# Editing a nanobody against an ArnR1-like protein

The target is an ArnR1-like winged helix-turn-helix domain-containing protein from Archaeoglobus.

Target sequence: MAEMRRSKIEIMAEILQTCSGNGVNITKIVYRVNLNSKVAQDYINCLLKEGFIEPVTDGKRTKYRTTEKGREFIQKFSEIEEDLQALKNAVENSIF

Starting nanobody, numbered sequentially along the chain: QVQLVESGGGLVRTGGSLRLSCAASGSISYDTVFKWYRQAPGLQREWIATIFNGGVIVYASSVEGRFTGSRENEETVYLYLNNLEPEDTAVYYCEVELLFEDESYWGQGTQVTVSS

This is the structural model for those sequences.
């Protein structure tokens, strides 16, 4: 149960992944990242302030789109997670 | 139900400044985004600025550098209009978008008139 919980950084990465491309509204973020509305808004405000996502102003509904800074973070985070999984697998296969 | 009241419009000379305000009443929560628009006679309504609850503000290129938004709290935003020109003459509108309710509300507008 506790091992299956996402860290705050994992949640931020999921939001950044969700907002990749043309942008999405907050309802879609809540649904795809599985957050409550208050928590989602807190993460979105943080990501906006730090420049990882940006608002899209091309319509009547507010949407959020991952920036280049956000895409670079996702790439690096994904590489680290792959390395950690490989190390975990190596440990599990060890008789030591 | 949400009601919006814009204020602060008026008559000003070219180069002058005004502060517009938009105050929401009713059940407002943290999930609101305020937007400013203007409409000159015979023209389409023009988006000017979007003000997020977290403090991020986005401006249209036509007013960037001259207009400054701010957000006092969850219910009140301002738009500072500087270096006004006759072309800025319009009715200025405020909209509040309730992000999770997928609803928006508009004020009645406040007239800004810039004389030469």
């Amino acid at each position: 149960m506790a091992e299956m919980r996402r860290s705050k950084i994992e949640i931020m990465a999921e939001i950044l992944q969700t907002c990749s491309g043309n942008g999405v509204n907050i309802t879609k973020i809540v649904y795809r990242v599985n957050l409550n509305s208050k928590v989602a808004q807190d993460y979105i405000n943080c990501l906006l302030k730090e420049g990882f996502i940006e608002p899209v102003t091309d319509g009547k509904r507010t949407k959020y789109r991952t920036t280049e800074k956000g895409r670079e973070f996702i790439q690096k985070f994904s590489e680290i997670e792959e390395d950690l999984q490989a190390l975990k697998n190596a440990v599990e296969n060890s008789i030591f | 139900q949400v009601q919006l009241v814009e204020s602060g419009g008026g008559l000003v000379r070219t180069g002058g400044s005004l502060r517009l305000s938009c105050a929401a009443s009713g059940s407002i929560s943290y999930d609101t985004v305020f937007k400013w628009y203007r409409q000159a006679p015979g023209l389409q309504r023009e988006w000017i600025a979007t003000i997020f609850n977290g403090g991020v503000i986005v401006y249209a290129s036509s007013v960037e550098g001259r207009f400054t938004g701010s957000r006092e709290n969850e219910e009140t935003v301002y738009l500072y209009l500087n270096n006004l020109e006759p072309e800025d003459t319009a009715v200025y509108y405020c909209e509040v978008e309730l992000l999770f309710e997928d609803e928006s509300y508009w004020g009645q507008g406040t007239q800004v008139t810039v004389s030469s």

All structures and changes in binding described here are computed predictions, not measurements.

## Phe52Gln and Asn53Ser

Q: In the binder's CDR2, Phe52 rests against target Leu48, Pro55, Thr62 and Tyr64, while Asn53 has no consistent contact. What do Phe52Gln and Asn53Ser do together?

A: The variant is a poorer predicted binder, so the starting sequence remains the working design. It cannot be placed reliably on the target. Losing the ring from a largely nonpolar patch may matter, but the edits are not separated.

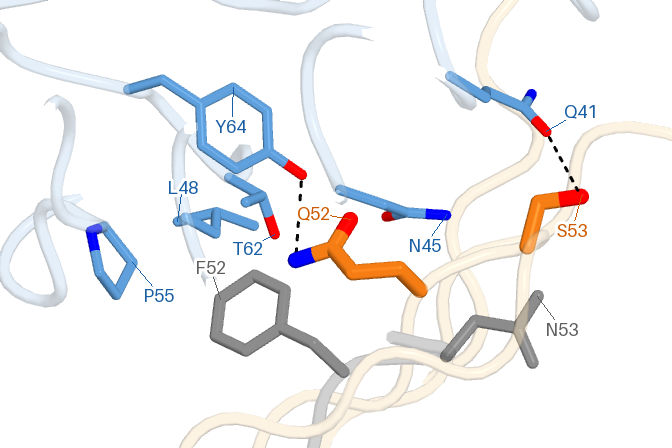
Phe52Gln and Asn53Ser near target Asn45, Leu48, Pro55 and Tyr64, with old side chains gray, new ones orange and target residues blue. Dashes in these pictures mark polar contacts in a single prediction; some don't hold up in repeat predictions, and the text doesn't count them.

## Tyr30Ala and Leu99Val

Q: Tyr30 in CDR1 leans on target Lys38 and hydrogen-bonds to its backbone, and Leu99 in CDR3 meets target Ile26. How do Tyr30Ala and Leu99Val fare?

A: They give a poorer predicted binder and are dropped. The binding position becomes uncertain, perhaps because the shorter side chains cannot reach these helical residues.

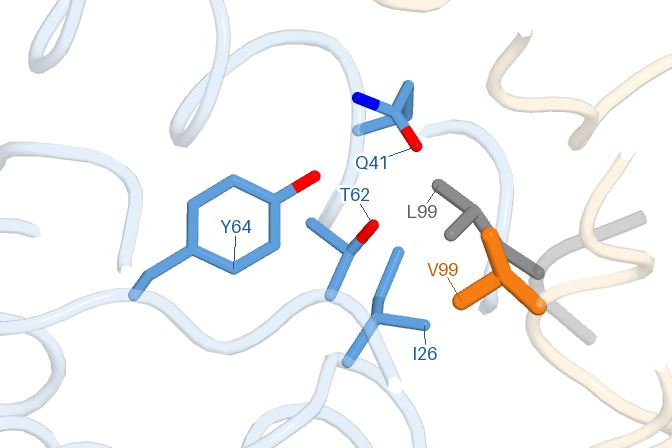
Leu99Val with target Ile26, Gln41, Thr62 and Tyr64.

## Lys35Arg, Phe52Leu, Phe100Tyr and Asp102Leu

Q: Lys35 in CDR1 grazes the target's Lys60–Thr62 loop, and Phe52 covers the patch around target Leu48. In CDR3, Phe100 lies against target Ile26, Val30 and Ser37, and Asp102 forms a salt bridge with target Arg61. What follows from Lys35Arg, Phe52Leu, Phe100Tyr and Asp102Leu?

A: The result is a poorer predicted binder with no dependable placement, and it is set aside. Leucine cannot form the salt bridge and tyrosine brings a hydroxyl to a mostly nonpolar site, but no single edit can be blamed.

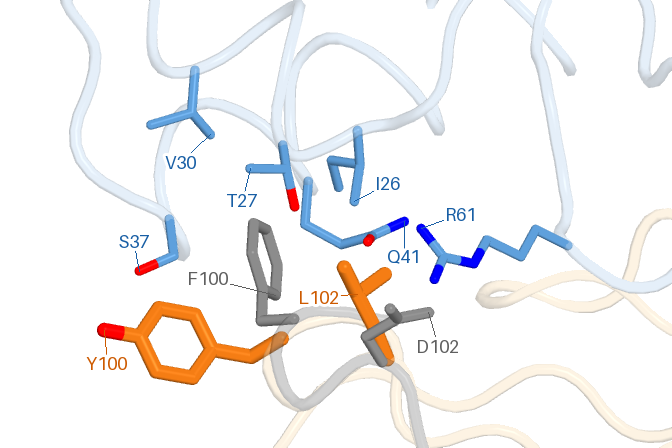
Phe100Tyr and Asp102Leu, overlaid on the working design's pose, with target Ile26, Val30, Ser37 and Arg61.

## Lys35Arg and Leu99His

Q: Lys35 sits at the edge of the target's Lys60–Thr62 loop, and Leu99 touches target Ile26. What is the effect of Lys35Arg with Leu99His?

A: This pair also makes a poorer predicted binder and is not kept. Its pose is unresolved. Polar histidine may suit target Ile26 less well than leucine, though the arginine could contribute.

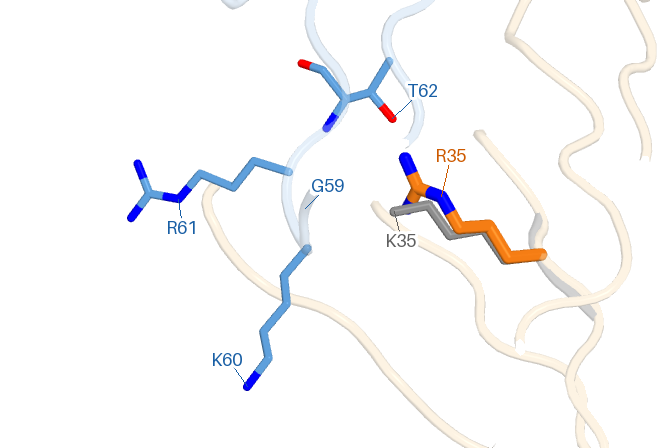
Lys35Arg, overlaid on the working design's pose, with target Lys60, Arg61 and Thr62.

## Phe52Gln

Q: Phe52 contacts target Leu48, Pro55, Thr62 and Tyr64. What does Phe52Gln do alone?

A: Alone, it yields a poorer predicted binder that cannot be positioned with confidence, so Phe52 stays. With the rest of the interface as it stands, the ring's nonpolar contact seems hard to spare.

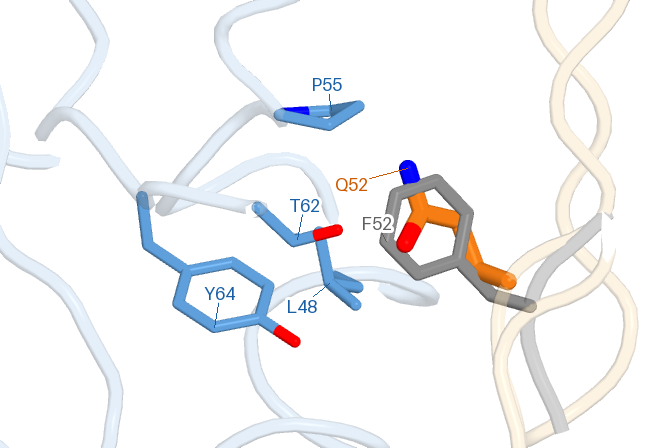
Phe52Gln, overlaid on the working design's pose, with target Leu48, Pro55, Thr62 and Tyr64.

## Thr32Ser

Q: Thr32 in CDR1 makes no lasting contact with the target. What happens with Thr32Ser?

A: The variant is a better predicted binder and becomes the working design. Ser32 has no regular target contact either, so contacts do not explain the gain. Removing a methyl group might let CDR1 settle differently.

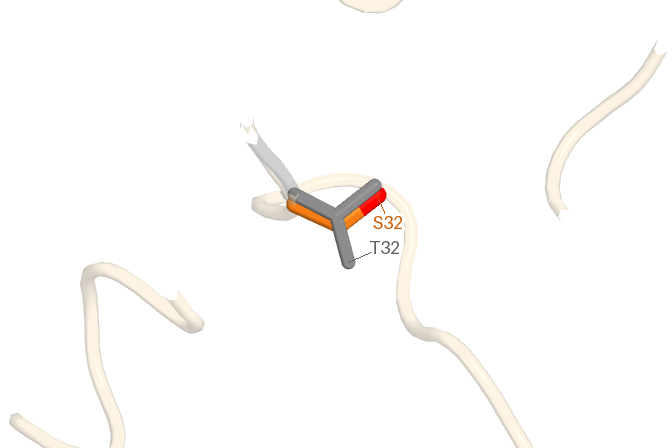
Thr32Ser, with no target residue close enough to be drawn.

## Tyr30Ser and Leu99Arg

Q: Tyr30 lies against target Lys38, and Leu99 against target Ile26. How does the design respond to Tyr30Ser and Leu99Arg?

A: It becomes a far poorer predicted binder, and both edits are discarded. No trustworthy pose emerges. Serine gives up the ring and arginine puts a charge beside a hydrocarbon side chain, either of which could be costly.

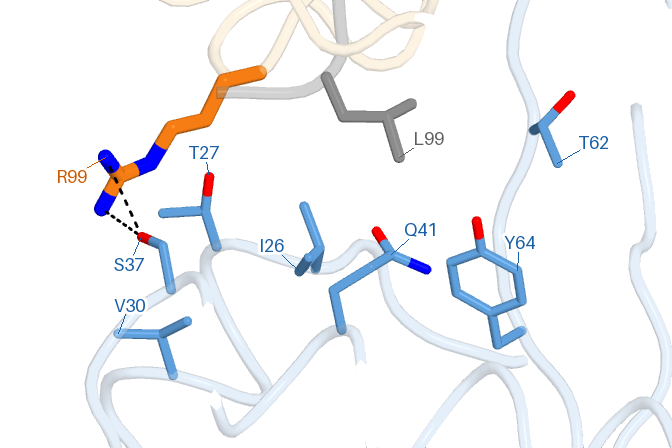
Leu99Arg with target Ile26, Val30, Gln41 and Thr62.

## Val33Gln

Q: Val33 in CDR1 only brushes target Thr62. What does Val33Gln bring?

A: A far poorer predicted binder results, so Val33 stays. The variant has no reliable placement. Such a light contact hardly explains the loss, but a longer, polar side chain may crowd the interface or disturb the binder's own loops.

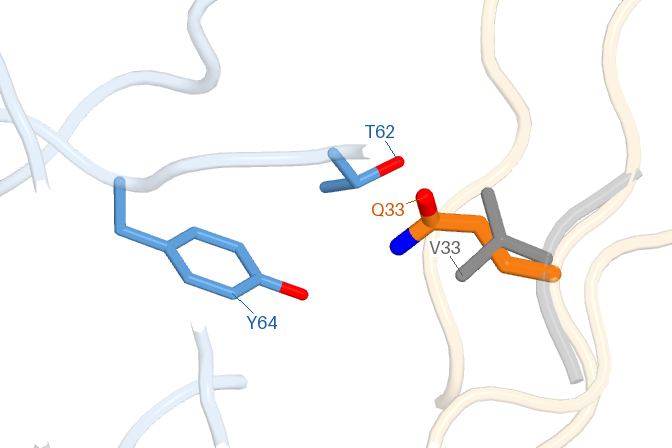
Val33Gln, overlaid on the working design's pose, with target Thr62 and Tyr64.

## Phe100Trp

Q: Phe100 nestles against Ile26, Val30 and Ser37 on the target's helices. How does Phe100Trp compare?

A: Tryptophan makes this a far poorer predicted binder and is rejected. The pose is uncertain, plausibly because the double ring is too bulky for the site.

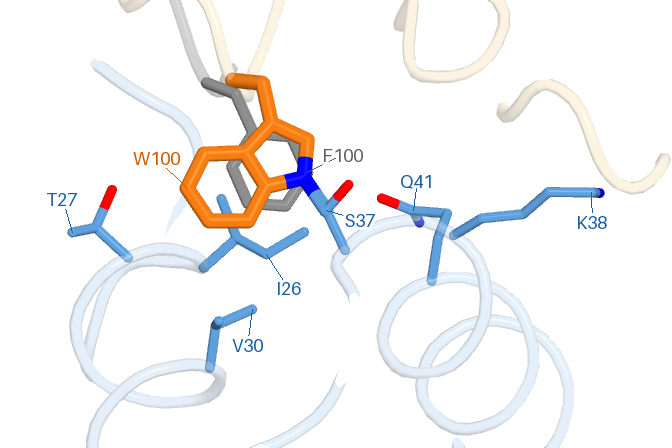
Phe100Trp with target Ile26, Thr27, Val30 and Ser37.

## Lys35Arg and Asp102Glu

Q: Lys35 now hydrogen-bonds to target Thr62, while Asp102 touches target Arg61 and forms a salt bridge with it. What comes of Lys35Arg and Asp102Glu?

A: Together they make a better predicted binder, the new working design. Arg35 keeps the bond to target Thr62, and Glu102 trades the salt bridge for a backbone hydrogen bond to target Arg61. Leu99 also reaches target Thr62, and binder Ser104 bonds to target Arg61. CDR3 may sit more snugly along this target loop, though neither edit can take sole credit.

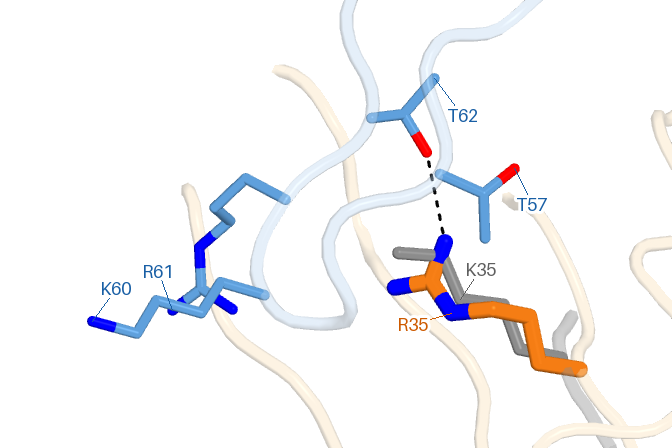
Lys35Arg with target Thr57, Lys60, Arg61 and Thr62.

## Asp31Asn and Val56Tyr

Q: Asp31 in CDR1 skims target Gln41, and Val56 in CDR2 contacts target Leu48 and Lys49. Where do Asp31Asn and Val56Tyr leave the design?

A: It is a better predicted binder, and both edits are carried forward. Asn31 meets target Ile26 and Ser37, hydrogen-bonding to the Ser37 backbone and to Gln41. Tyr56 spans target Leu48 and Pro55. Elsewhere, binder Asn53 reaches target Gln41, Phe100 reaches target Thr27, and Glu102 bonds to target Asn25. Unlike aspartate, an amide can donate hydrogen bonds, and a ring covers more nonpolar surface than valine. Either change may be responsible.

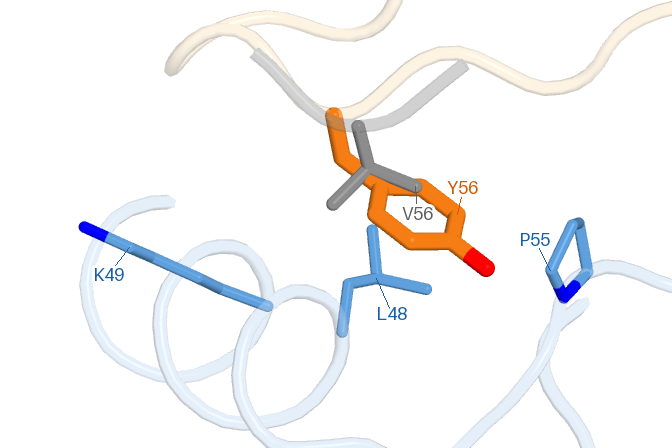
Val56Tyr with target Leu48, Lys49 and Pro55.

## Asn31Val, Val33Leu, Arg35Lys and Tyr56Arg

Q: Asn31 bonds to target Ser37 and Gln41, Val33 grazes target Thr62, Arg35 bonds to that threonine, and Tyr56 covers target Leu48 and Pro55. What do Asn31Val, Val33Leu, Arg35Lys and Tyr56Arg do?

A: The combination is a far poorer predicted binder, with no credible pose, and is abandoned. Valine cannot make the amide's hydrogen bonds, leucine adds bulk, and arginine brings charge to a nonpolar patch. Their shares in the loss are unknown.

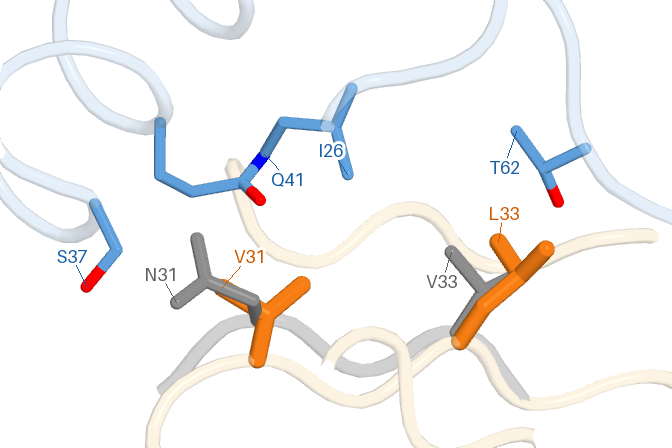
Asn31Val and Val33Leu, overlaid on the working design's pose, with target Ile26, Ser37, Gln41 and Thr62.

## Asn53Ser

Q: Asn53 now touches target Gln41 and hydrogen-bonds to target Asn45 through both backbone and side chain. What is the outcome of Asn53Ser?

A: Serine gives a better predicted binder and joins the working design. It still bonds to target Asn45, and binder Tyr30 gains a bond to the same residue. The smaller side chain may leave room for the two to share it.

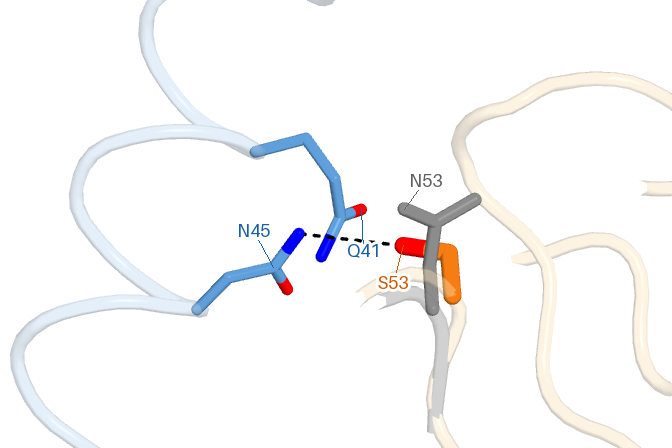
Asn53Ser with target Gln41 and Asn45.

## Ser104Trp

Q: Ser104 in CDR3 hydrogen-bonds to target Arg61. How does Ser104Trp fare?

A: The variant is a poorer predicted binder, so serine stays. Trp104 only skims target Lys60 and Arg61. Tyr56 gains contact with target Pro55, but Asn31 loses contact with target Ile26, Glu97 with target Arg61, and Glu102 its bond to target Asn25. The large ring may nudge the binder out of place.

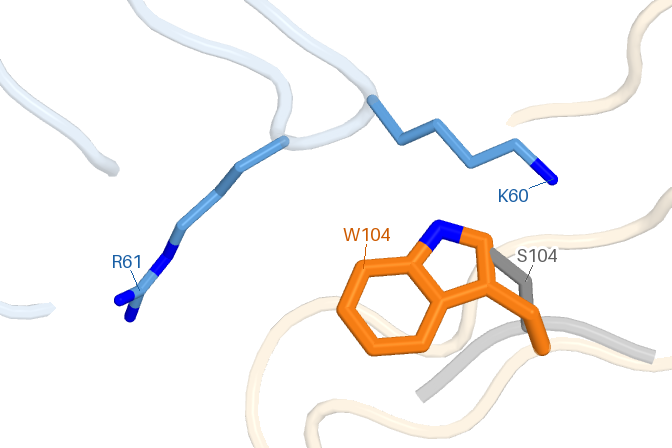
Ser104Trp with target Lys60 and Arg61.

## Ser104Phe

Q: With Ser104 still bonded to target Arg61, what does Ser104Phe do?

A: It makes an about equally good predicted binder, and the working design is unchanged. Phe104 lies along target Lys60 and Arg61, and Glu102 forms a salt bridge with the arginine. Ser53 gains contact with target Gln41 but loses its bond to target Asn45. The gains and losses seem to cancel.

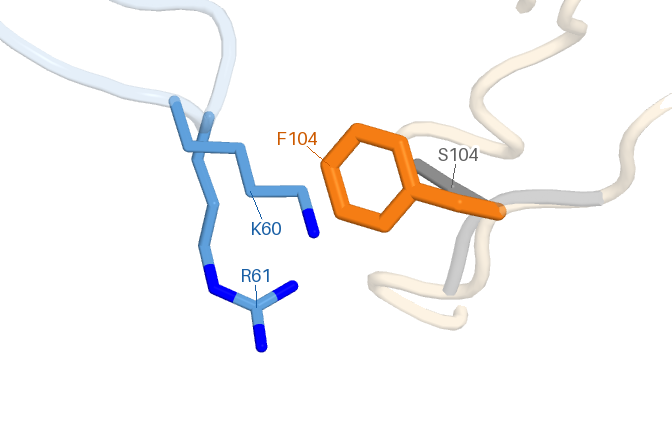
Ser104Phe with target Lys60 and Arg61.

## Ser53Asp

Q: Ser53 hydrogen-bonds to Asn45 on a target helix. What follows from Ser53Asp?

A: Aspartate leaves a poorer predicted binder and is not adopted. Asp53 keeps the bond and Tyr56 gains contact with target Pro55, but Tyr30 abandons target Asp42 and Asn45 for target Ser37. A negative charge near target Asp42 may unsettle this network.

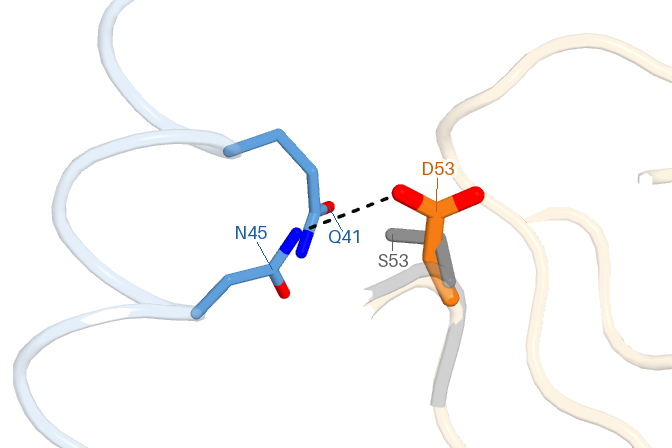
Ser53Asp with target Gln41 and Asn45.

## Arg35Lys, Phe52Gln, Phe100Met and Ser104Phe

Q: Arg35 bonds to target Thr62, and Phe52 rests on target Leu48 and Pro55. Phe100 meets target Ile26, Thr27, Val30 and Ser37, while Ser104 bonds to target Arg61. What is the effect of Arg35Lys, Phe52Gln, Phe100Met and Ser104Phe?

A: This variant is a better predicted binder and takes over as the working design. Lys35 only grazes the target loop. Gln52 touches target Leu48 and hydrogen-bonds to target Tyr64, Met100 keeps the phenylalanine's partners, and Phe104 lies against target Lys60 and Arg61. Asn31 adds a bond to target Ser37, Ser53 touches target Gln41, and the Gly54 backbone bonds to target Asn45. Glu102 loses its hydrogen bonds to target Asn25 and Arg61.

No edit can be credited alone. Phe52Gln was unfavorable in the starting design, so context probably matters: Tyr56 now covers target Leu48 and Pro55, which may free position 52 for a polar role.

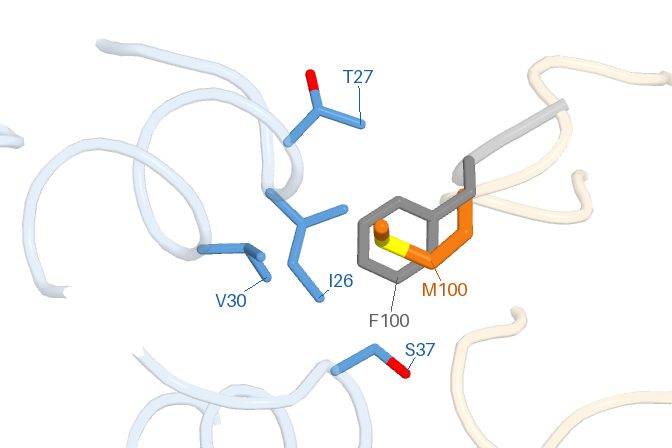
Phe100Met with target Ile26, Thr27, Val30 and Ser37.

## Glu97Ile

Q: Glu97 in CDR3 contacts target Arg61 and Thr62, hydrogen-bonding to the threonine's backbone and side chain. What does Glu97Ile do?

A: The design turns into a far poorer predicted binder, so Glu97 stays. Its placement is no longer dependable. Isoleucine's side chain cannot hydrogen-bond, which probably removes an anchor on the target loop.

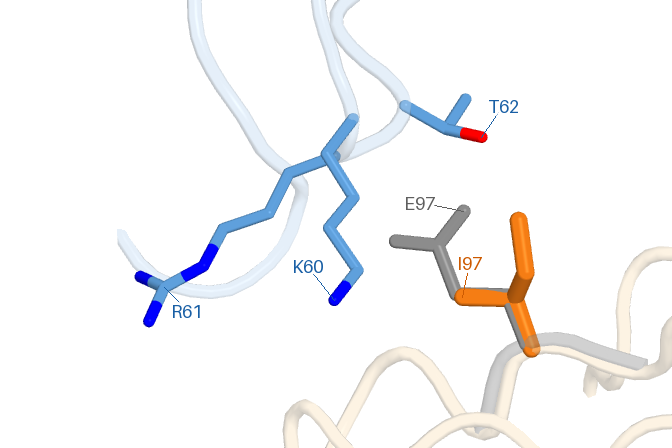
Glu97Ile, overlaid on the working design's pose, with target Lys60, Arg61 and Thr62.

## Phe104Asp

Q: Phe104 lies against target Lys60 and Arg61. How does Phe104Asp compare?

A: The variant is neither a better nor a poorer predicted binder to any clear degree, and Phe104 is retained. Asp104 forms a salt bridge with target Arg61, while Glu102 exchanges its own bridge for a backbone hydrogen bond. The arginine apparently just switches partners.

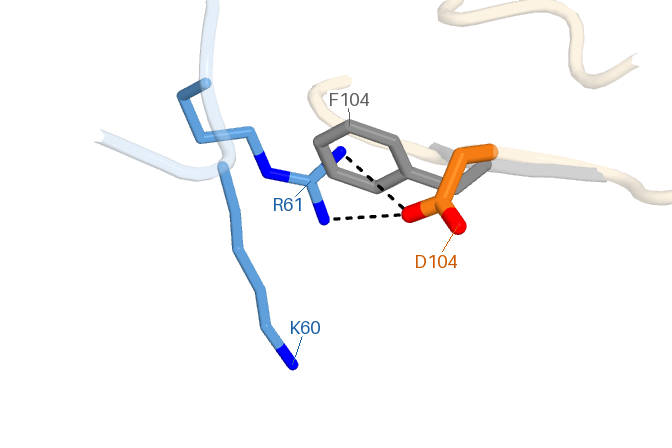
Phe104Asp with target Lys60 and Arg61.

## The final design

The best design overall carries Asp31Asn, Thr32Ser, Phe52Gln, Asn53Ser, Val56Tyr, Phe100Met, Asp102Glu and Ser104Phe, with position 35 back to lysine. It is a far better predicted binder than the start, and its interface is modelled with confidence.

Final sequence: QVQLVESGGGLVRTGGSLRLSCAASGSISYNSVFKWYRQAPGLQREWIATIQSGGYIVYASSVEGRFTGSRENEETVYLYLNNLEPEDTAVYYCEVELLMEEEFYWGQGTQVTVSS

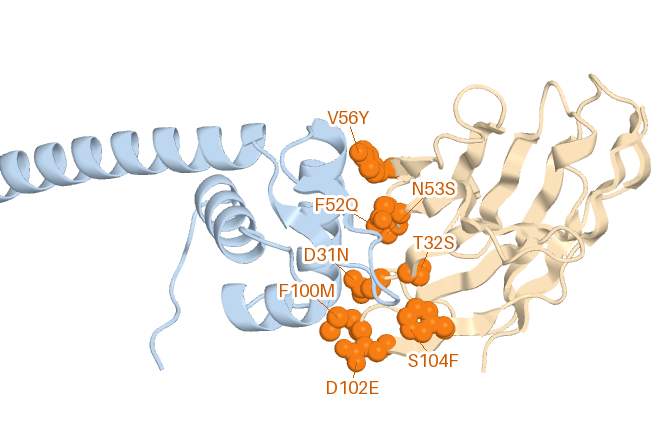
The whole final complex, with the target pale blue, the binder pale orange and side chains that differ from the start as orange spheres.

## What this target wants from a binder

Around target Ile26, Thr27 and Val30, the predictions favor nonpolar side chains of moderate size: binder Leu99, and methionine or phenylalanine at 100. They disfavor tryptophan at 100. Every variant replacing Leu99 was a poorer predicted binder, though each carried another edit.

Along the helical surface from target Ser37 to Asn45, they favor neutral hydrogen-bonding groups: binder Tyr30, Asn31 and Ser53, supported by the Gly54 backbone. Aspartate at 53 is disfavored. Target Leu48 and Pro55 appear to suit an aromatic cover, supplied by binder Tyr56, with Val58 also touching the proline. Gln52 can reach target Tyr64, but was favorable only in combination with other edits.

At the target's Lys60–Thr62 loop, the predictions favor keeping binder Glu97 bonded to Thr62 and an acidic residue near Arg61, here Glu102. Binder position 104 tolerates serine, phenylalanine or aspartate, but tryptophan is disfavored. Positions with little contact matter too: the predictions favor serine over threonine at binder position 32, and keeping Val33, where both variants with a longer side chain were far poorer predicted binders.